A glutamate on a helix sits in the middle of this site, on a FERM domain-containing protein from Entamoeba histolytica. Beside it lies a hydrophobic patch that runs from the helix to a neighboring strand. The binder is an antibody Fv.

Target sequence: MTKVVTMRIRFPKTYPVIYKTLRVDGELTVKASIEFIAEALHMPPEDGIGLYLPSAKKWLDNGTTLATYQEDIGEEVCLIHF

Starting design: VH: QVQLVQSGAEVKKPGASVKVSCKASGYTFTDYSIHWVRQAPGQGLEWMGNIFRSDGLTNYAEKFKNRVTMTRDTSISTAYMELSRLRSDDTAVYYCARSGEKSSFLYWGQGTLVTVSS VL: DIVMTQSPLSLPVTPGEPASISCRSSQNLSEYDVDSGVEWYLQKPGQSPQLLIYKTSNRLSGVPDRFSGSGSGTDFTLKISRVEAEDVGVYYCFQMGVLSVTFGQGTKVEIK

Predicted structure:
């Protein structure tokens, strides 16, 4: 069974959504999850975008799985440019 | 004039592998992902997976995860789908498809028939 | 995974008459997923599939206005107001979300 991670995401202004709680496959890396979200929203490719956790003032590492951050991800995260 | 041109039909024996190519033209290849969709004779469409646009990451449908590899060669604008350990129920037409600006599969290749028979 | 269930699976029609195809998702598409809507594809005999409707209700440029899509949540519908002979083929509904990417099983539309 795929482990599901729930993320509360604030999106960039260029996205068709402002804020959304999403259920995502926790075995995806941070980078893969960003790409999958963008693909599902039909967003064009963007360089220099990542997941940021404002409460800890920390960027989530692109190569790390979402499940690794599961305790932190229960908070709001921002999809933003570096 | 986005165009996706696939490699020709193949006949394979059970246990073999097949690699289908999809050559893209008419757009910047690395700006869009390529999806693979198959259709067994008389059956519906089945999504197999995709290769993402920016760094070539892949996402595979669970059914194919252990047998499929999707790759690309950006220098020749070509995507590949390789399916291993073929069995007779893998006989199908295999399509590549590229997204549109607001849709999932706007441009489709012509399809590649892969026949698996002993 | 989200299952997309089409009804009917076979739809014989008389030219000039309306047709309606239902697509039901196993989960509400607007909850805990990006809700990019439902897409409808037509595969005419011997051809690759072609996009008709994206984001539930938007016709692709060049698609005749006799085609319309509607729905939300779990229930989606493709309607053809006046079926023409060129409309025969298999219609598929489709959704792409973060957790699952699935087609309906198809509805074969044919002239009776």
């Amino acid at each position: 069974m795929t482990k599901v991670v729930t993320m509360r995401i604030r999106f960039p202004k260029t996205y068709p959504v402002i804020y959304k709680t999403l259920r995502v496959d926790g075995e995806l890396t941070v980078k893969a999850s960003i790409e999958f979200i963008a693909e599902a929203l039909h967003m064009p490719p963007e360089d220099g975008i990542g997941l940021y956790l404002p409460s800890a003032k920390k960027w989530l590492d692109n190569g790390t799985t979402l499940a690794t951050y599961q305790e932190d991800i229960g908070e709001e995260v921002c999809l933003i440019h570096f | 004039q986005v165009q996706l041109v696939q490699s020709g039909a193949e006949v394979k024996k059970p246990g073999a592998s097949v690699k289908v190519s999809c050559k893209a033209s008419g757009y910047t290849f690395t700006d869009y992902s390529i999806h693979w969709v198959r259709q067994a004779p008389g059956q519906g469409l089945e999504w197999m997976g995709n290769i993402f646009r920016s760094d070539g990451l892949t996402n595979y449908a669970e059914k194919f995860k252990n047998r499929v590899t999707m790759t690309r060669d950006t220098s020749i604008s070509t995507a590949y789908m390789e399916l291993s350990r073929l069995r007779s129920d893998d006989t199908a037409v295999y399509y590549c498809a590229r997204s549109g600006e607001k849709s999932s599969f706007l441009y489709w290749g012509q399809g590649t028939l892969v026949t698996v028979s002993s | 995974d989200i299952v997309m269930t089409q009804s009917p699976l076979s739809l014989p029609v008389t030219p000039g008459e309306p047709a309606s195809i239902s697509c039901r998702s196993s989960q509400n598409l607007s909850e805990y997923d990006v809700d990019s809507g439902v897409e409808w594809y037509l595969q005419k005999p011997g051809q690759s599939p072609q996009l008709l409707i994206y984001k539930t209700s938007n016709r692709l440029s060049g698609v005749p206005d006799r085609f319309s899509g509607s729905g939300s949540g779990t229930d989606f519908t493709l309607k053809i107001s006046r079926v023409e002979a060129e409309d025969v083929g298999v219609y598929y509904c489709f959704q792409m979300g973060v957790l699952s990417v699935t087609f309906g099983q198809g509805t074969k539309v044919e002239i009776k």

Numbering is sequential along each chain. Binder residues carry VH or VL, and all others are the target's. Every structure and binding effect here is computed rather than measured, and may be mistaken.

The glutamate, E39, accepts hydrogen bonds from VH S33 and VH H35 and forms a salt bridge with VH R53. The VL loops cover the strand from K20 to V24 and the helix around A40. The starting design is the first baseline.

## Step 1: VL Y32H

VL Y32 rests against T21 and R23, and its backbone hydrogen-bonds to that of R23. The histidine variant is a poorer predicted binder and is set aside. It has no reliable pose, so the contacts offer no explanation.

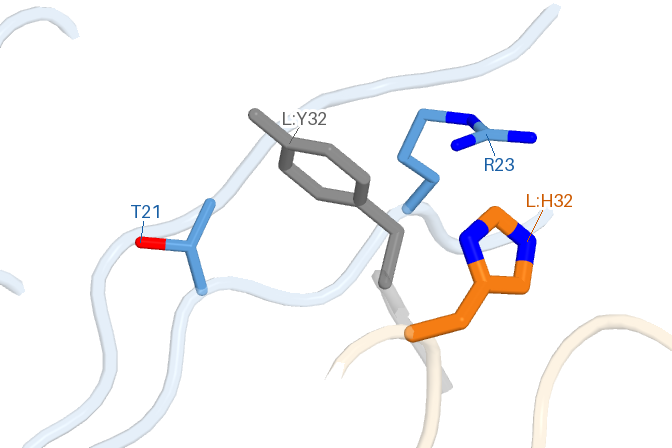
VL Y32H, with the old side chain gray, the new one orange, and target T21 and R23 blue. Throughout, dashed lines are the polar contacts of just the one model drawn; some don't hold up in repeat predictions, and the text doesn't count them.

## Step 2: VH N59F and VL V98L

VH N59 touches F36, while VL V98 lies against V24 and I37. The pair is strongly favored by the calculation and becomes the baseline.

VH F59 reaches L28 as well as F36, and VL L98 meets L22, F36 and I37. F36 also gains VL M96 as a partner and loses VL V101. The larger nonpolar side chains probably bury the patch more fully, though neither substitution can be credited alone.

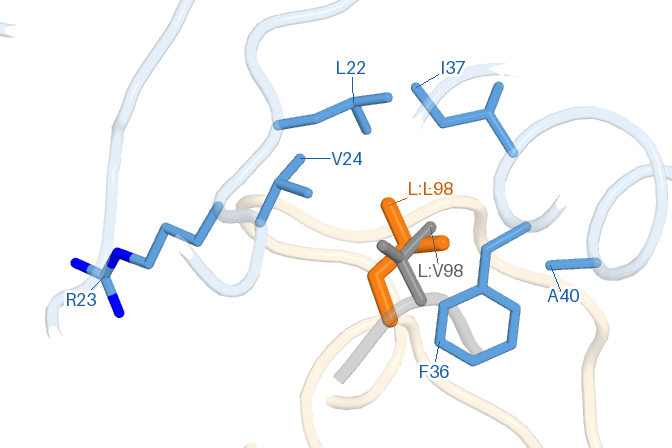
VL V98L among target L22, R23, V24, F36, I37 and A40.

## Step 3: VH F52H and VH K102D

VH F52 lies across E35, F36 and E39, and VH K102 grazes H42. This variant is expected to be a much weaker binder, so the baseline stands. Its placement is uncertain. A more polar ring may cover the helix poorly, or an added acid may be unwelcome near the target's glutamates.

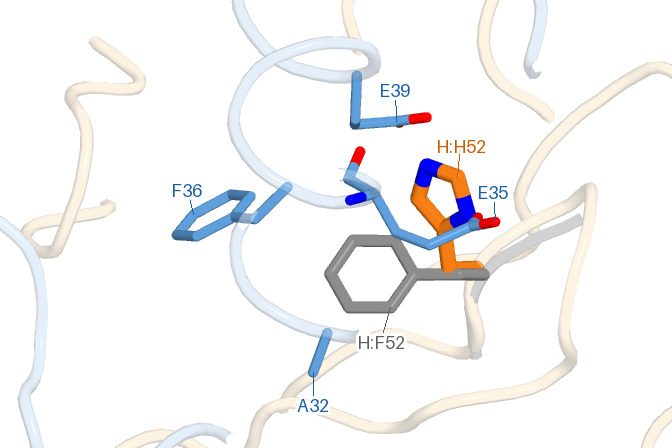
VH F52H laid onto the earlier pose, with target A32, E35, F36 and E39.

## Step 4: VL Y32G

Glycine removes the ring that leans on T21 and R23. The substitution is predicted to be tolerated, with about the same result, and the baseline keeps tyrosine. VL G32 retains the backbone hydrogen bond to R23, suggesting that the main chain matters more than the ring. Lost tyrosine packing is therefore unlikely to explain the histidine result.

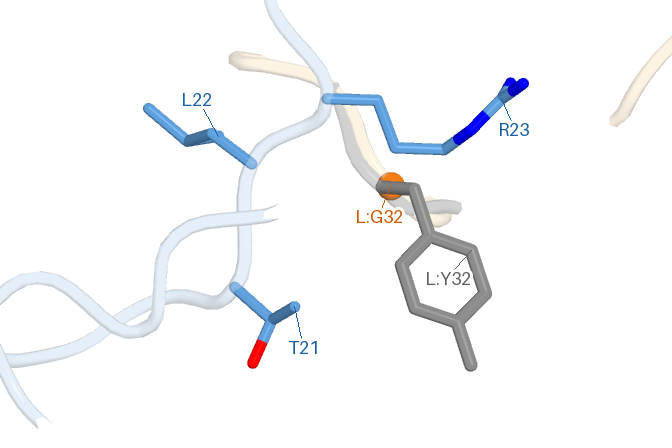
VL Y32G beside target T21, L22 and R23.

## Step 5: VH R53N

In the baseline, VH R53 pairs with E39, hydrogen-bonds to the M43 backbone and lies along P44 and P45. Asparagine is predicted to be severely damaging and is not kept. No dependable pose emerges, but a short neutral amide cannot form the salt bridge and probably lacks the reach for the loop.

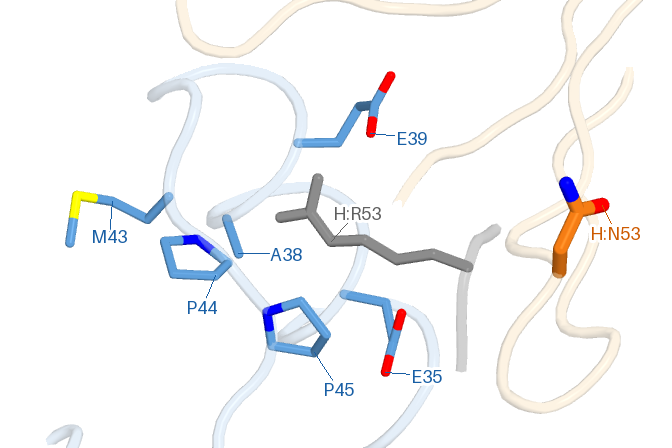
VH R53N laid onto the earlier pose, with target E35, A38, E39, M43, P44 and P45.

## Step 6: VL Y32S and VL L99M

VL Y32 sits on T21 and R23, and VL L99 nestles among V4, R23, V24 and D25. The result is a far poorer predicted binder, with no settled pose, and is dropped. Since the tyrosine ring appears dispensable, suspicion falls on replacing branched leucine with flexible methionine, although serine could also contribute.

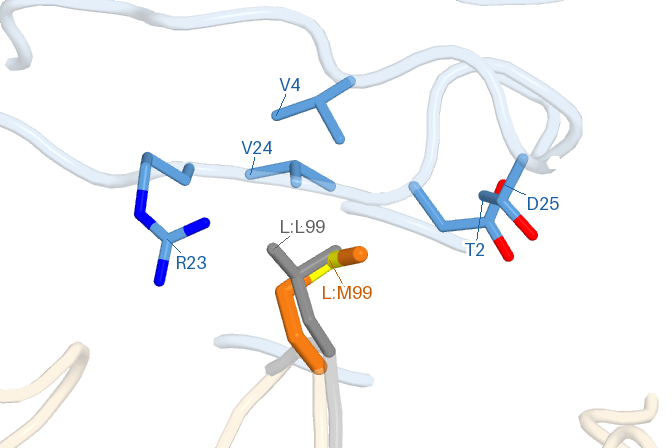
VL L99M with target T2, V4, R23, V24 and D25.

## Step 7: VH L57I and VH K102P

VH L57 covers K31 and A32, while VH K102 only brushes H42. The calculation strongly disfavors the pair, leaving the baseline unchanged. The complex cannot be placed reliably. Branching nearer the backbone may spoil the fit against the helix, or proline may distort CDR-H3.

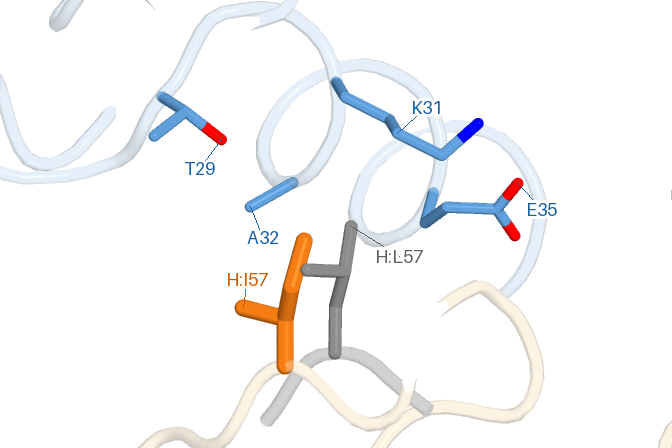
VH L57I near target T29, K31, A32 and E35.

## Step 8: VH S104L

VH S104, in CDR-H3, makes marginal contact with H42. With leucine, the Fv is expected to be a much weaker binder, so serine stays. There is no trustworthy pose to inspect, but the position may lack room for a bulky nonpolar group.

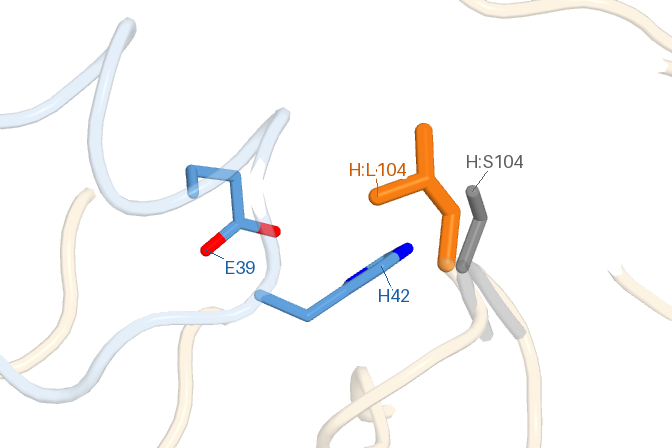
VH S104L laid onto the earlier pose, with target E39 and H42.

## Step 9: VH K102G and VL L98V

VH K102 skims H42, and VL L98, here returned to valine, contacts L22, F36 and I37. Together the substitutions are predicted to be highly damaging, and neither is retained. The binding geometry is unresolved. Valine may underfill the hydrophobic patch, and glycine may loosen CDR-H3.

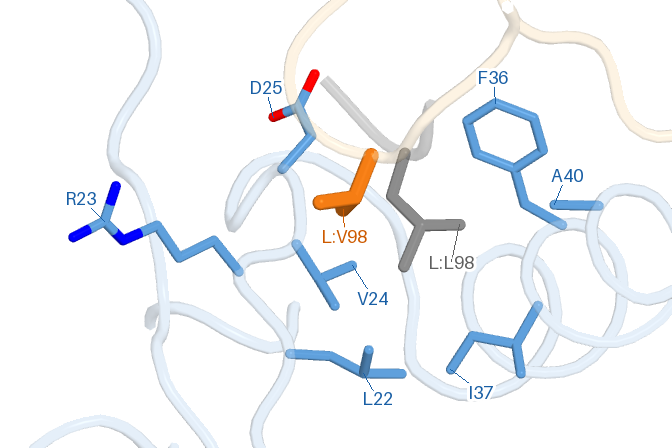
VL L98V laid onto the earlier pose, with target residues including L22, V24, F36 and I37.

## Step 10: VH S103N

VH S103 lies just within reach of H42. Asparagine is heavily disfavored by the calculation, and the baseline holds. The variant has no convincing pose, and serine's faint contact does not explain so large an effect.

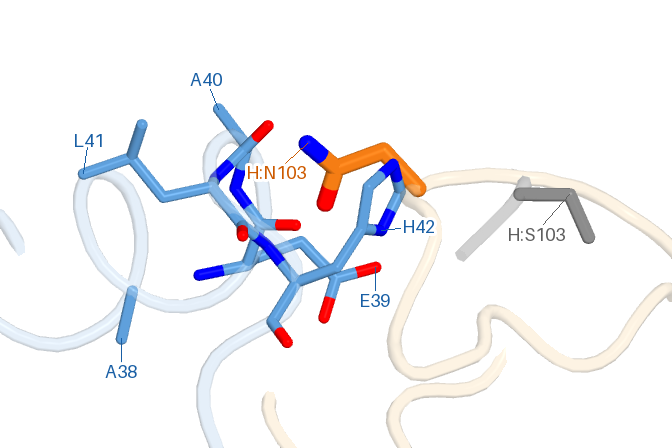
VH S103N laid onto the earlier pose, with target A38 through H42.

## Step 11: VH S99P and VL S36N

In the baseline, VH S99 scarcely meets E39, and VL S36 scarcely meets A40. The combination is predicted to be advantageous and is carried forward.

VL N36 hydrogen-bonds to the A40 backbone, VH P99 remains at the fringe of E39, and VL M96 loses F36. The longer amide may reach the backbone more readily, and proline may stiffen the base of CDR-H3. Their contributions cannot be separated.

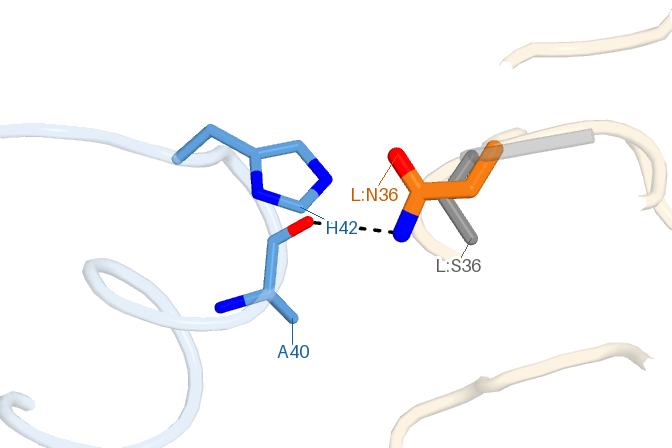
VL S36N beside target A40 and H42.

## Step 12: VH F59V

VH F59 now touches D25, L28 and F36. The valine variant is a better predicted binder and becomes the baseline. It keeps L28 and F36 but gives up D25. A compact nonpolar group may cover the patch better than the original asparagine, without pressing a ring against an aspartate.

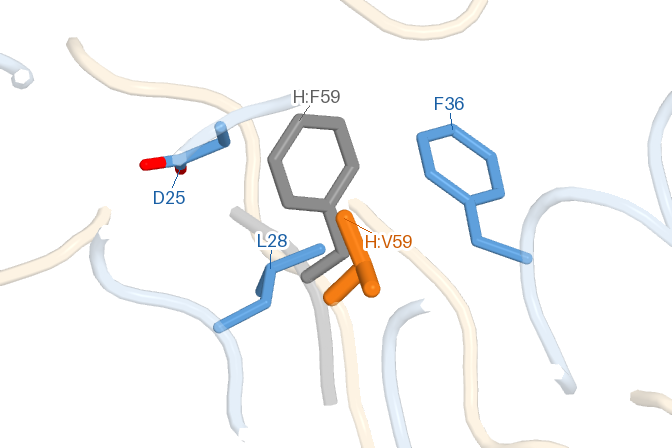
VH F59V with target D25, L28 and F36.

## Step 13: VH K102Y and VH S103R

Both original side chains make only glancing contact with H42. The calculation strongly disfavors this variant, which is discarded.

VH Y102 now presses on H42, VH R103 meets A40 and H42, and VH D55 gains a salt bridge to K31. However, VH H35 loses its hydrogen bond to E39, and VH V59 leaves L28 and F36. The bulkier loop seems to buy peripheral contacts at the expense of central ones.

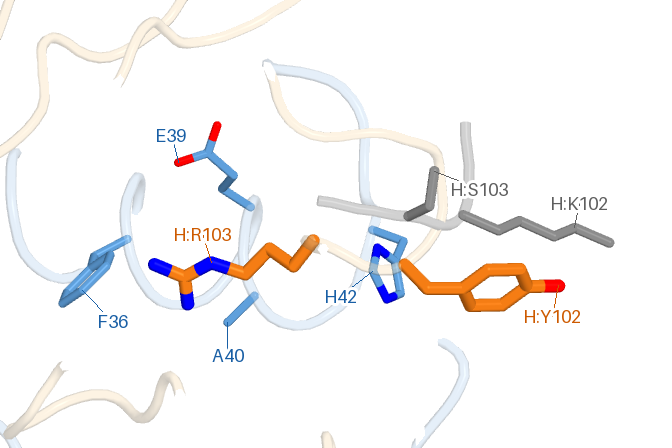
VH S103R and VH K102Y with target F36, E39, A40 and H42.

## Step 14: VL E39V

The binder's own VL E39 lightly touches target H42. Valine makes a far poorer predicted binder, so glutamate remains.

VL V39 finds no stable partner on the target. Elsewhere, VH F52 loses target E39, VH V59 loses F36, and VH E62 loses a hydrogen bond to T2. These losses on the other chain suggest that VL E39 helps orient VH against VL.

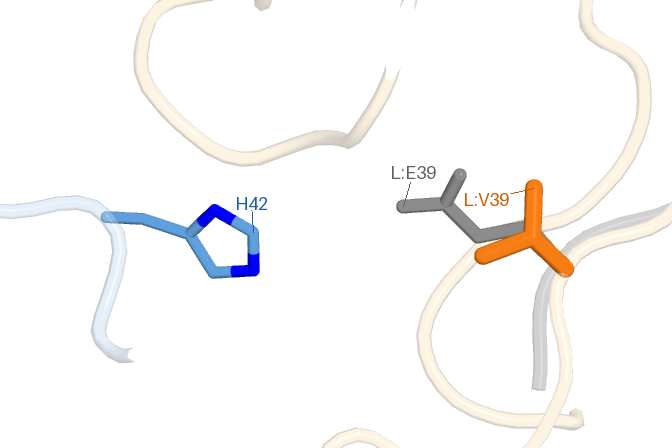
VL E39V near target H42.

## Step 15: VH S54M and VL Y32K

VH S54 hydrogen-bonds to E35, and VL Y32 holds the strand at T21 and R23. This design is expected to be a weaker binder and is not adopted.

VH M54 trades the hydrogen bond for packing against P45, E46 and D47, while VH D55 comes close to the like-charged E35. VL K32 makes no lasting contact, and VL S30 loses its backbone bond to K20. Either region could account for the decline.

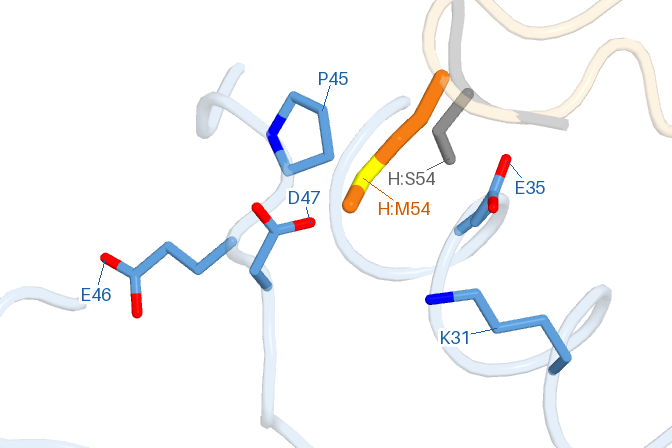
VH S54M with target K31, E35, P45, E46 and D47.

## Step 16: VH D31S

VH D31 has no persistent contact with the target. Serine is neither favored nor disfavored by the calculation, and the baseline keeps aspartate. VH S31 just brushes P45, consistent with a position at the rim of the interface.

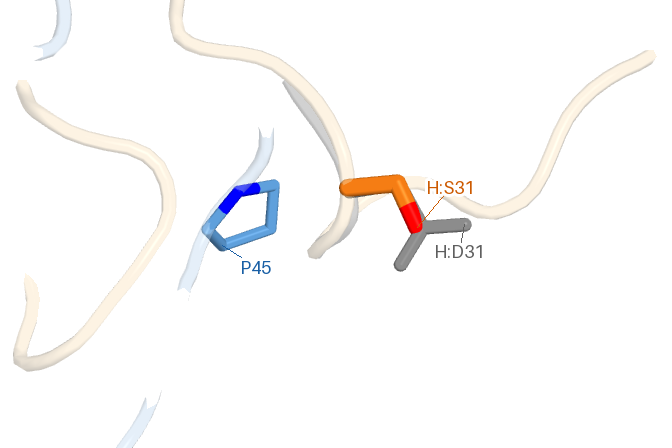
VH D31S near target P45.

## Step 17: VH D55N and VL Y32D

VH D55 grazes K31, while VL Y32 lies on T21 and R23 and pairs with the R23 backbone. The substitutions are predicted to be damaging and are left out.

VH N55 still grazes K31, but VL D32 hardly reaches R23. The hydrogen bonds from VL S30 to K20 and from VH R53 to M43 also disappear. Weakened pairing with the strand is a plausible cause, though neither substitution is isolated.

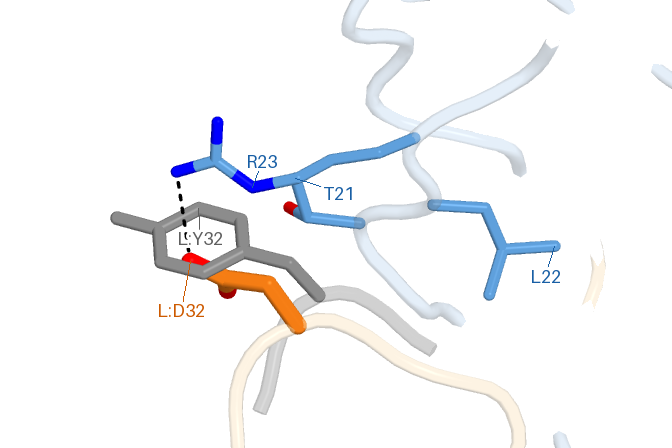
VL Y32D beside target T21, L22 and R23.

## The resulting design

The best design is the baseline from step 12, carrying VH N59V, VH S99P, VL S36N and VL V98L. It is expected to be a much stronger binder than the start, with moderate confidence in its modelled interface.

Final design: VH: QVQLVQSGAEVKKPGASVKVSCKASGYTFTDYSIHWVRQAPGQGLEWMGNIFRSDGLTVYAEKFKNRVTMTRDTSISTAYMELSRLRSDDTAVYYCARPGEKSSFLYWGQGTLVTVSS VL: DIVMTQSPLSLPVTPGEPASISCRSSQNLSEYDVDNGVEWYLQKPGQSPQLLIYKTSNRLSGVPDRFSGSGSGTDFTLKISRVEAEDVGVYYCFQMGLLSVTFGQGTKVEIK

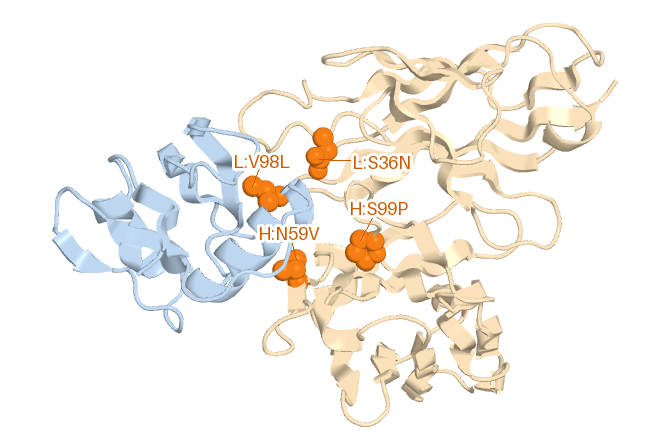
The final complex, with the target pale blue, the binder pale orange and side chains that differ from the start as orange spheres.

## What this target wants

Around the acidic helix, the predictions favor hydrogen-bond donors and a long cation: VH S33, VH H35 and VH R53 for E39, and VH S54 for E35, with aromatic VH F52 and aliphatic VH L57 alongside. Of these, only the arginine is tested alone.

On the hydrophobic patch they favor branched aliphatic side chains, with VH V59 against L28 and F36, VL L98 against L22, F36 and I37, and VL L99 against V4 and V24. They also favor designs that bond to the target's backbone, through the amide of VL N36 at A40 and the main chain of VL 32 at R23, where tyrosine and glycine both serve but histidine fares worse.

The predictions argue for keeping VL E39 and the small serines at VH 103 and VH 104. VH P99 is favored in company with VL N36. Every variant replacing VH K102 is disfavored, though each carries a second substitution. Added bulk near H42 is best avoided, since new contacts there can come at the cost of those on target E39 and F36.